Nanobody design against a viral nucleoside triphosphate pyrophosphohydrolase

This site on a viral nucleoside triphosphate pyrophosphohydrolase posed a mixed chemical problem: hydrophobic side chains, charges of both signs and backbone polar groups all lay together where two helices met at a short loop. Every structure and binding outcome described here was computed, and none was measured.

Target sequence: MKNVNHRLQELSRRSDTSTEFAFLKAVEEMGELAKAINQPYRCDEPDISEAADAIIALQDFIYKRLREFGHSEEEIANNYDSLVNSKANKWETYL

Starting nanobody sequence: DVQLQASGGGSVQAGGSLRLSCVASQNLFDFYPLGWYRQVPGSQRERVALIDVLGTTYAGSVEGRFTISRDNAKNSIYLQMNNLKPEDSAVYYCRALNLREYWGQGTQVTVSS

The two are predicted to dock like this:
Amino acid sequence: MKNVNHRLQELSRRSDTSTEFAFLKAVEEMGELAKAINQPYRCDEPDISEAADAIIALQDFIYKRLREFGHSEEEIANNYDSLVNSKANKWETYL
Amino acid sequence: DVQLQASGGGSVQAGGSLRLSCVASQNLFDFYPLGWYRQVPGSQRERVALIDVLGTTYAGSVEGRFTISRDNAKNSIYLQMNNLKPEDSAVYYCRALNLREYWGQGTQVTVSS
């Protein structure tokens, strides 16, 4: 079974949308998340579902930007993990 | 606008070395990718080496033989090419991406047996 990151990377590769569109989609999903937190009784989806949509959109943005930089798909898989881990390490220093 | 001027190409025997240079007309940016690409007639440009905020990356066919570097004080990037092989023969282009994509004019590298 392919892991979720591998699946998202493949879907990102197959999509013909721009890096800017992926960013704008993430902004849209954050707006839906904010609405779901503030007005849950007016939303069809819970806040955690909208948060997942935002995560997917931002991950698509990262994949697309790294392709623009000139990375291969294998390098992108490694660079995504390395990038996220570096931010987790930074977070650890604040604990 | 950034203008890139590539130089340093030439003819060498297999096993030889060359150092390519690319001078930018403006300061290079630390986060944006800087790279070297190559192209033989009839093929698409191939990424050879890349510097970005995540470090350096090389095509498998050149890893261990080529080294990309930059000198921000001289607005330059370099490609040190060692142990050259005939299959390395190509036109080499430098690239910078800063809101827009910029390419150098190219410099020919010819490696003979």
């Amino acid at each position: 079974m392919k892991n979720v990151n591998h699946r998202l990377q493949e879907l990102s590769r197959r999509s013909d949308t721009s890096t800017e569109f992926a960013f704008l989609k993430a902004v849209e999903e954050m707006g839906e998340l904010a609405k779901a937190i503030n007005q849950p009784y007016r939303c069809d989806e819970p806040d955690i579902s909208e948060a997942a949509d935002a995560i997917i959109a931002l991950q698509d943005f990262i994949y697309k930007r790294l392709r623009e930089f000139g990375h291969s798909e294998e390098e992108i898989a490694n660079n995504y993990d390395s990038l996220v881990n570096s931010k987790a390490n930074k977070w650890e220093t604040y604990l | 606008d950034v203008q890139l001027q590539a130089s340093g190409g030439g003819s060498v025997q297999a096993g030889g070395s060359l150092r390519l240079s690319c001078v930018a007309s403006q300061n290079l940016f630390d986060f944006y990718p800087l790279g070297w690409y190559r192209q033989v007639p009839g093929s698409q440009r191939e990424r050879v080496a890349l510097i970005d905020v995540l470090g350096t990356t090389y095509a498998g066919s050149v890893e261990g033989r080529f080294t990309i570097s930059r000198d921000n004080a001289k607005n330059s990037i370099y490609l040190q090419m060692n142990n050259l092989k005939p299959e390395d023969s190509a036109v080499y282009y430098c690239r910078a991406l800063n809101l827009r994509e910029y390419w150098g004019q190219g410099t020919q590298v010819t490696v003979s047996s």

Residues are numbered sequentially along each chain, not by an antibody scheme. The target presented Arg65, Leu66, Glu68 and Phe69 on one helix, Gly70 and His71 in the loop, and Glu75, Asn79 and Leu83 on the next helix. The nanobody met them with its three CDR loops and framework Arg47. In each round, a script applied one or more swaps to the running best.

Round 1. T57L and R95K changed the binder's CDR2 Thr57, which lay against target His71 and Glu75, and CDR3 Arg95, which hydrogen-bonded to the backbone of target Glu68 and Phe69. The pair was predicted to impair binding severely and was dropped. No reliable binding pose emerged. Lysine keeps the charge but lacks arginine's spread of hydrogen-bond donors, while leucine removes a hydroxyl and adds bulk, so either could have been responsible.

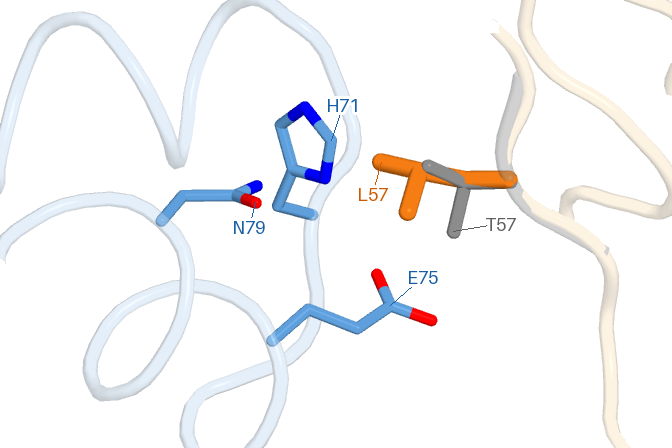
T57L, laid onto the earlier pose, near target His71, Glu75 and Asn79, with the old side chain gray, the new one orange and target residues blue. In every panel, a dashed line is a polar contact in that particular model; the text goes by what most predictions agree on, which may be fewer bonds.

Round 2. P33A replaced a CDR1 proline that rested on target Phe69. Predicted affinity was higher, and the variant became the running best. Ala33 kept the contact, and the binder's Tyr32 now reached Phe69 too. Removing the rigid proline ring may have let CDR1 settle around the aromatic side chain.

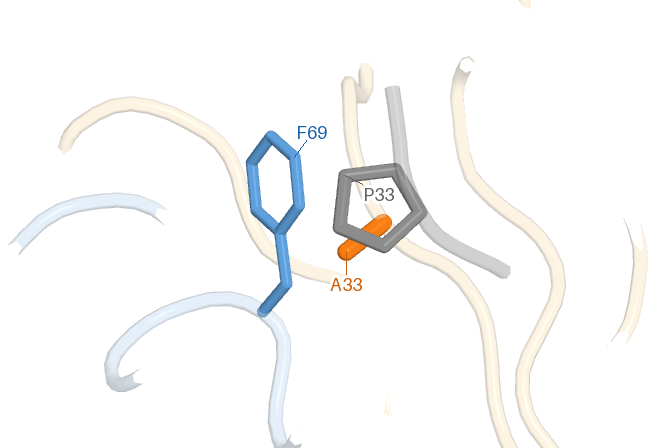
P33A beside target Phe69.

Round 3. D52G, Y58M and L97R came together. In CDR2, Asp52 touched target Phe69 and hydrogen-bonded to His71, while Tyr58 grazed Glu75; in CDR3, Leu97 lay against Glu68 and Phe69. The variant was predicted to bind far more weakly and was discarded. Its placement on the target was uncertain. Glycine cannot make the side-chain hydrogen bond, and arginine may have suited Phe69 less well than leucine did.

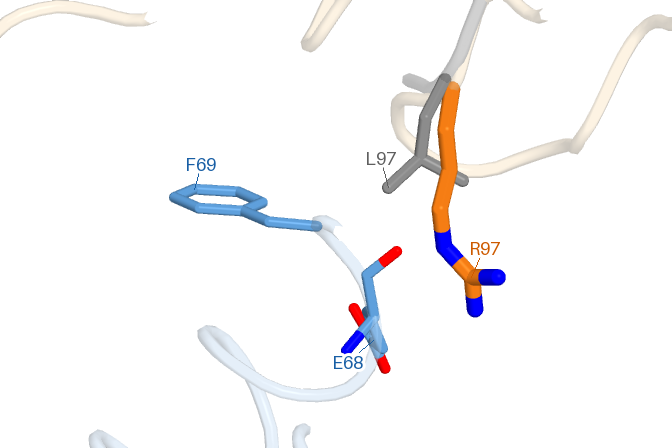
L97R, laid onto the earlier pose, with target Glu68 and Phe69.

Round 4. Y32R, R95H and L97I altered the binder's Tyr32 on target Phe69, along with Arg95 and Leu97, which both engaged Glu68 and Phe69. Predicted affinity was lower, so the running best stood. Arg32 still touched Phe69 but sat near the like charge of target Arg65. His95 made no lasting contact, Ile97 kept only Phe69, and the binder's Leu50 lost target Gly70. Repulsion and the missing backbone bonds probably both contributed.

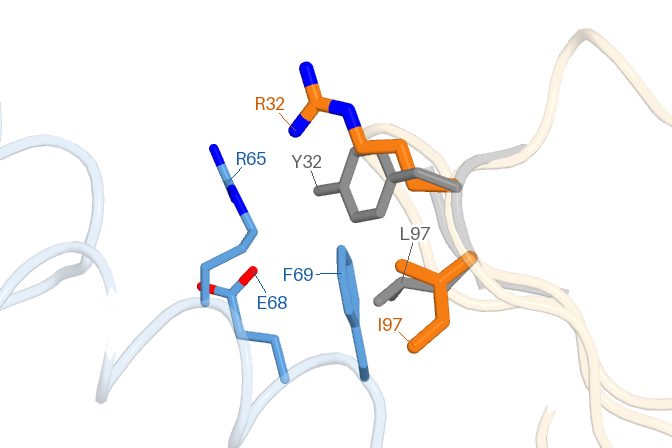
Y32R and L97I with target Arg65, Glu68 and Phe69.

Round 5. Y58E, R95V and L97A replaced Tyr58 at the edge of target Glu75 and the two CDR3 residues on Glu68 and Phe69. These swaps were expected to hurt greatly and were not kept. The complex could not be modelled with confidence. Valine cannot donate arginine's hydrogen bonds, alanine covers less surface, and glutamate might have repelled Glu75.

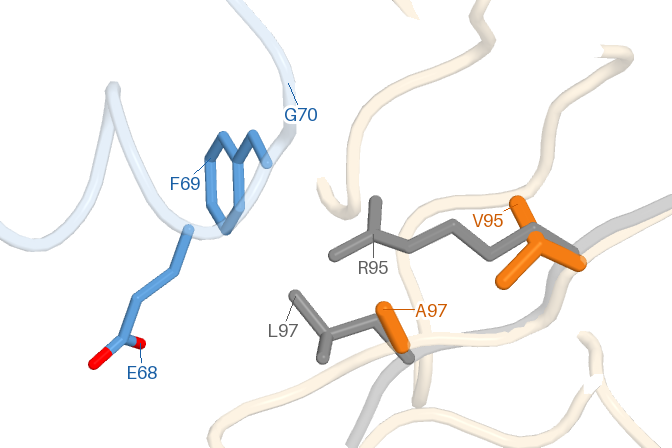
R95V and L97A, laid onto the earlier pose, near target Glu68, Phe69 and Gly70.

Round 6. Y32Q and D52S changed two binder residues touching target Phe69, of which Asp52 also hydrogen-bonded to His71. The variant was predicted to bind more tightly and became the running best. Gln32 stayed on Phe69, while Ser52 kept both earlier contacts and also nestled against His71. The binder's Leu54 gained target Leu66 and His71, and Asn98 made a backbone hydrogen bond to target Arg65. A smaller, neutral serine may have let CDR2 approach more closely, though neither swap was tested alone.

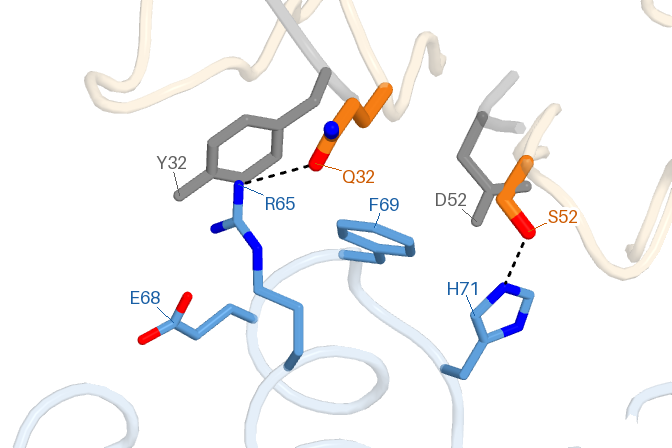
D52S and Y32Q with target Arg65, Glu68, Phe69 and His71.

Round 7. R95L alone replaced the CDR3 arginine bonded to the backbone of target Glu68 and Phe69. Predicted affinity fell sharply, and Arg95 was retained. No convincing pose remained. Backbone carbonyls at the end of a helix lack their usual partners and welcome a positively charged donor, which leucine cannot supply. This probably contributed to the earlier losses involving position 95 too, since lysine, histidine and valine all lack arginine's guanidinium group.

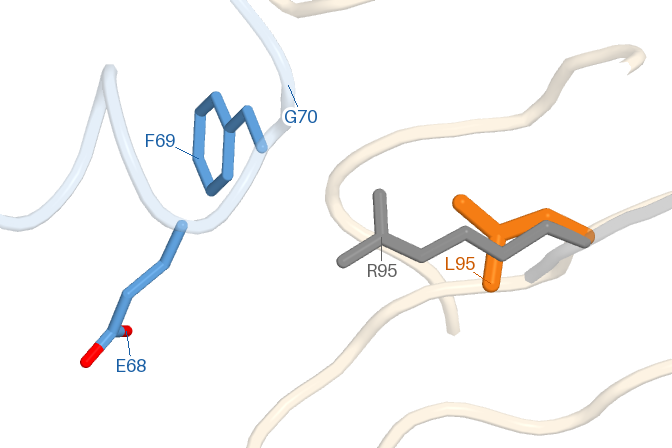
R95L, laid onto the earlier pose, near target Glu68, Phe69 and Gly70.

Round 8. L54H and T57S both fell in CDR2, where Leu54 contacted target Leu66, His71 and Asn79, and Thr57 contacted His71 and Glu75. They were predicted to impair binding greatly and were set aside. The binding geometry became unreliable. Histidine is more polar than leucine and serine lacks threonine's methyl group, so both may have weakened the packing around His71.

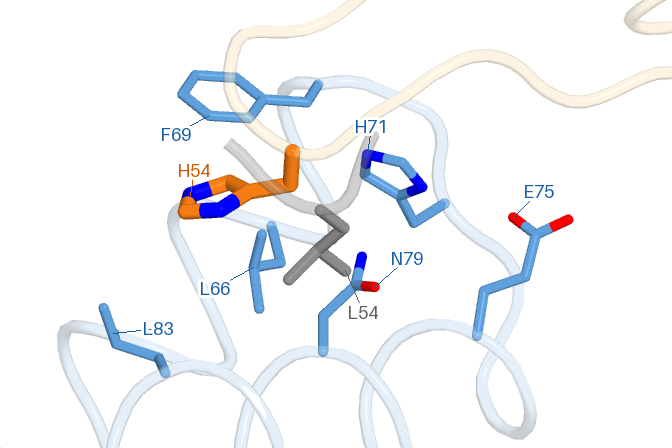
L54H with target Leu66, His71, Asn79 and their neighbors.

Round 9. S52N and Y58W enlarged Ser52, which sat against target Phe69 and His71, and Tyr58, which only brushed Glu75. Much weaker binding was predicted, and the running best was unchanged. There was no trustworthy pose to inspect. Asparagine may have fitted poorly, but the similarly sized aspartate had been accommodated earlier, so tryptophan was also a suspect.

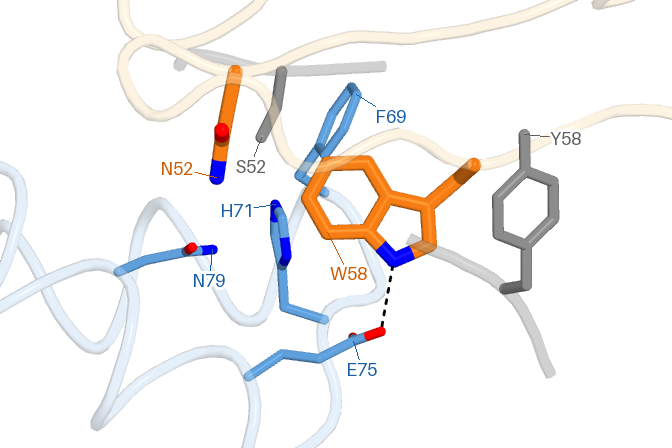
S52N and Y58W near target Phe69, His71, Glu75 and Asn79.

Round 10. V53I, T56L and L99G changed CDR2 Val53 on target Leu83, CDR2 Thr56 with no persistent contact, and CDR3 Leu99, which skimmed Arg65. Predicted affinity was about the same, and the swaps were not carried forward. Ile53 kept Leu83, neither Leu56 nor Gly99 held a contact, and the binder's Asn98 lost its backbone bond to Arg65. These peripheral changes apparently mattered little or cancelled out.

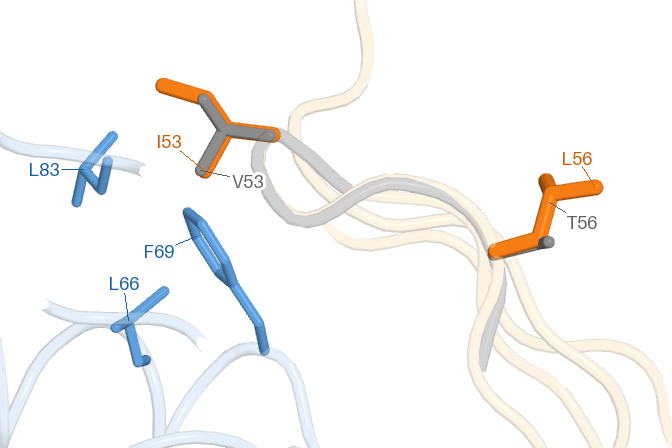
V53I and T56L with target Leu66, Phe69 and Leu83.

Round 11. S52G and T57L replaced the binder's Ser52, hydrogen-bonded to target His71 and touching Phe69, and Thr57, which lay on His71 and Glu75. The pair was expected to hurt badly and was rejected. The nanobody found no dependable position on the target. Both swaps removed a hydroxyl near His71, and both had appeared in earlier large losses, though never alone.

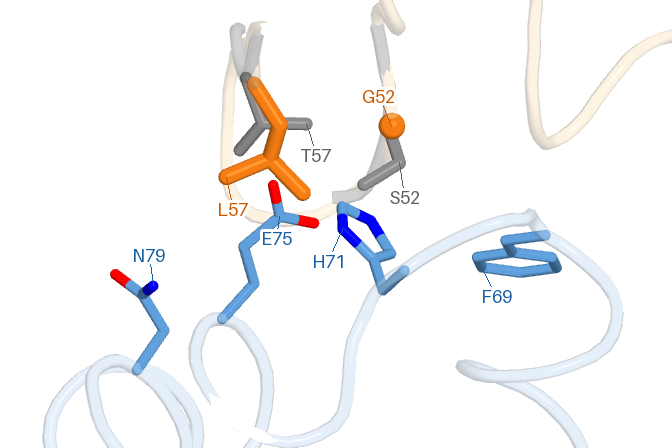
T57L and S52G, laid onto the earlier pose, near target Phe69, His71, Glu75 and Asn79.

Round 12. Q32S, V53W and N98Q altered Gln32 on target Phe69, Val53 on Leu83, and CDR3 Asn98 with its backbone bond to Arg65. Predicted affinity was far lower, leaving the running best in place. The modelled pose was too uncertain to read. Tryptophan may have overfilled a space that accepted valine and isoleucine, and serine may have been too short to reach Phe69.

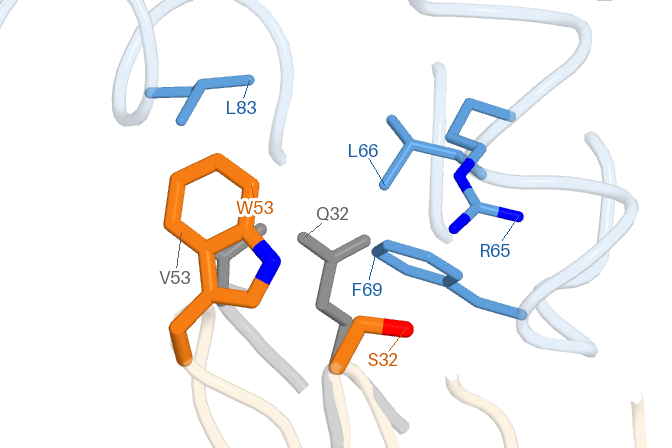
V53W and Q32S, laid onto the earlier pose, with target Arg65, Leu66, Phe69 and Leu83.

Round 13. V53L and L54F enlarged Val53, against target Leu83, and Leu54, against Leu66, His71 and Asn79. The variant was predicted to bind more weakly and was not kept. Leu53 touched Phe69 instead of Leu83, while Phe54 held all of leucine's partners. However, the binder's Ser52 no longer packed against Phe69 or His71, and Thr57 lost His71. The added bulk probably lifted the rest of CDR2 away.

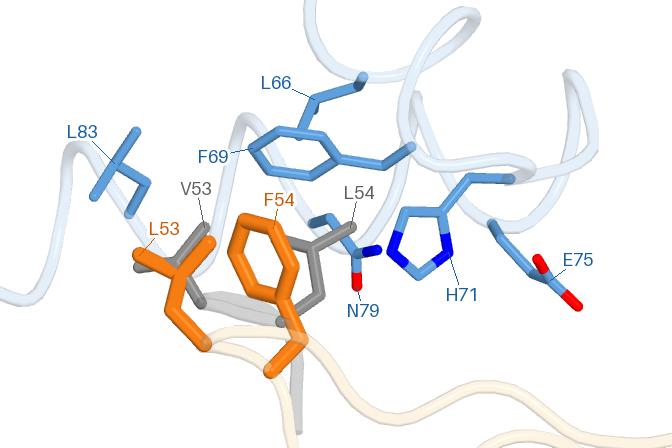
L54F and V53L with target Leu66, Phe69, His71, Asn79 and Leu83.

Round 14. L28V, T56L and L97F replaced CDR1 Leu28 and CDR2 Thr56, neither in sustained contact with the target, and CDR3 Leu97, which lay on Glu68 and Phe69. The set was predicted to improve binding, and all three swaps entered the running best. Phe97 kept both contacts and added target Arg65, although the binder's Asn98 lost its backbone bond there. Val28 and Leu56 stayed off the interface. The broad ring, able to cover Phe69 and meet arginine's positive charge, was a plausible cause, but it was not isolated.

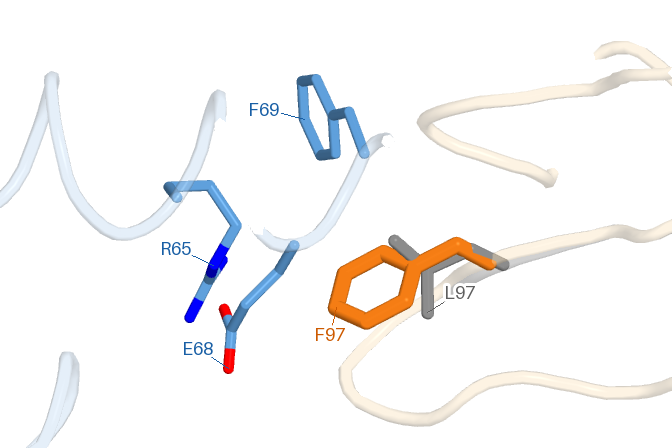
L97F with target Arg65, Glu68 and Phe69.

Round 15. S52H, V53I and R95Y changed Ser52 on target Phe69 and His71, Val53 on Leu83, and Arg95 on the backbone of Glu68 and Phe69. A large drop in affinity was predicted, and the variant was discarded. No credible complex was obtained. Ile53 had been tolerated in round 10, so the likelier causes were a bulky ring at position 52 and the loss of Arg95.

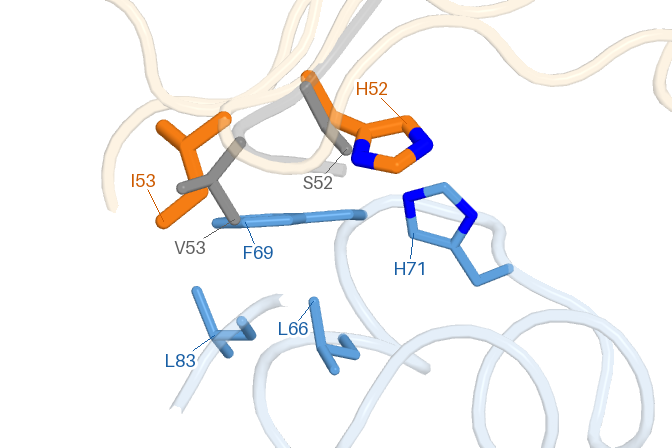
S52H and V53I, laid onto the earlier pose, near target Leu66, Phe69, His71 and Leu83.

Round 16. L50R and S52P replaced CDR2 Leu50, which spanned target Phe69, Gly70 and His71, and Ser52, the hydrogen-bond partner of His71. They were predicted to impair binding heavily and were dropped. The pose could not be established. Arginine may have forced a charge into a close-packed spot, while proline removed the hydroxyl and could have distorted CDR2.

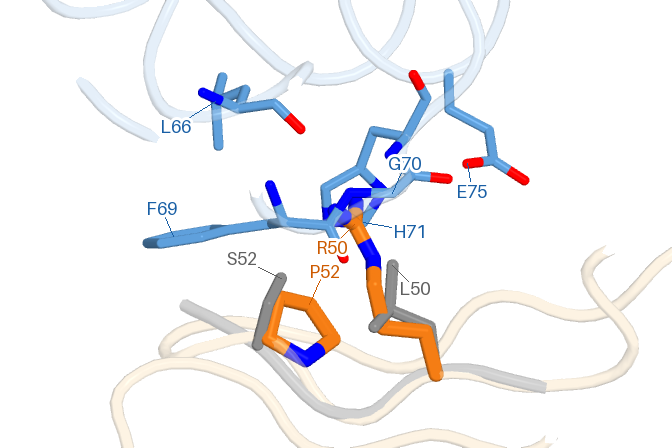
L50R and S52P, laid onto the earlier pose, with target Phe69, Gly70, His71 and their neighbors.

Round 17. L99M changed the CDR3 leucine that brushed target Arg65. Predicted binding was essentially unchanged, and the running best kept its leucine. Met99 made the same glancing contact, suggesting that this position lay too far out to matter much.

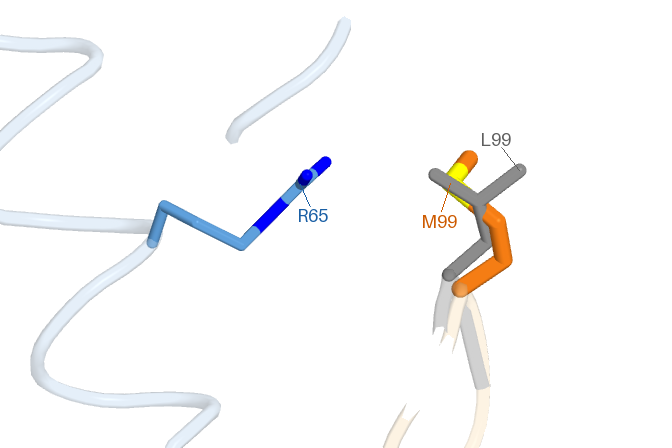
L99M beside target Arg65.

The overall best was the design from round 14, carrying L28V, Y32Q, P33A, D52S, T56L and L97F. It was predicted to bind far more tightly than the starting nanobody, with a confidently modelled interface.

Final nanobody sequence: DVQLQASGGGSVQAGGSLRLSCVASQNVFDFQALGWYRQVPGSQRERVALISVLGLTYAGSVEGRFTISRDNAKNSIYLQMNNLKPEDSAVYYCRAFNLREYWGQGTQVTVSS

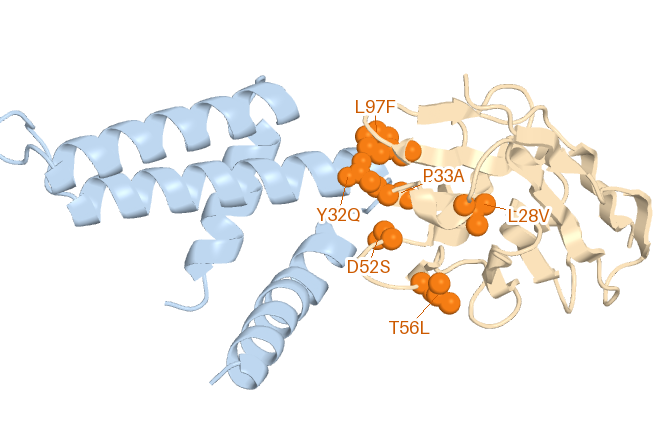
The whole final complex, with the target pale blue, the binder pale orange and side chains that differ from the start as orange spheres.

The predictions favored a binder that surrounded target Phe69, here with Gln32, Ala33, Leu50, Ser52 and Phe97, using a small side chain at 33 and a broad hydrophobic one at 97. Arg95 capped the helix end through the backbone of target Glu68 and Phe69, and every variant that replaced it fared worse. Framework Arg47, never varied, bonded to the backbone of target Gly70 and formed a salt bridge with Glu75. Around target His71, the favored arrangement was a small hydrogen-bonding serine at 52, threonine at 57 and leucines at 50 and 54, with valine or isoleucine at 53 against target Leu83.

The predictions argued against losing Arg95, placing a positive charge at binder position 32 near target Arg65, adding much bulk at 52 to 54, or removing the hydroxyls beside His71. Only the first was shown by a single swap, so the others remained inferences from combined changes.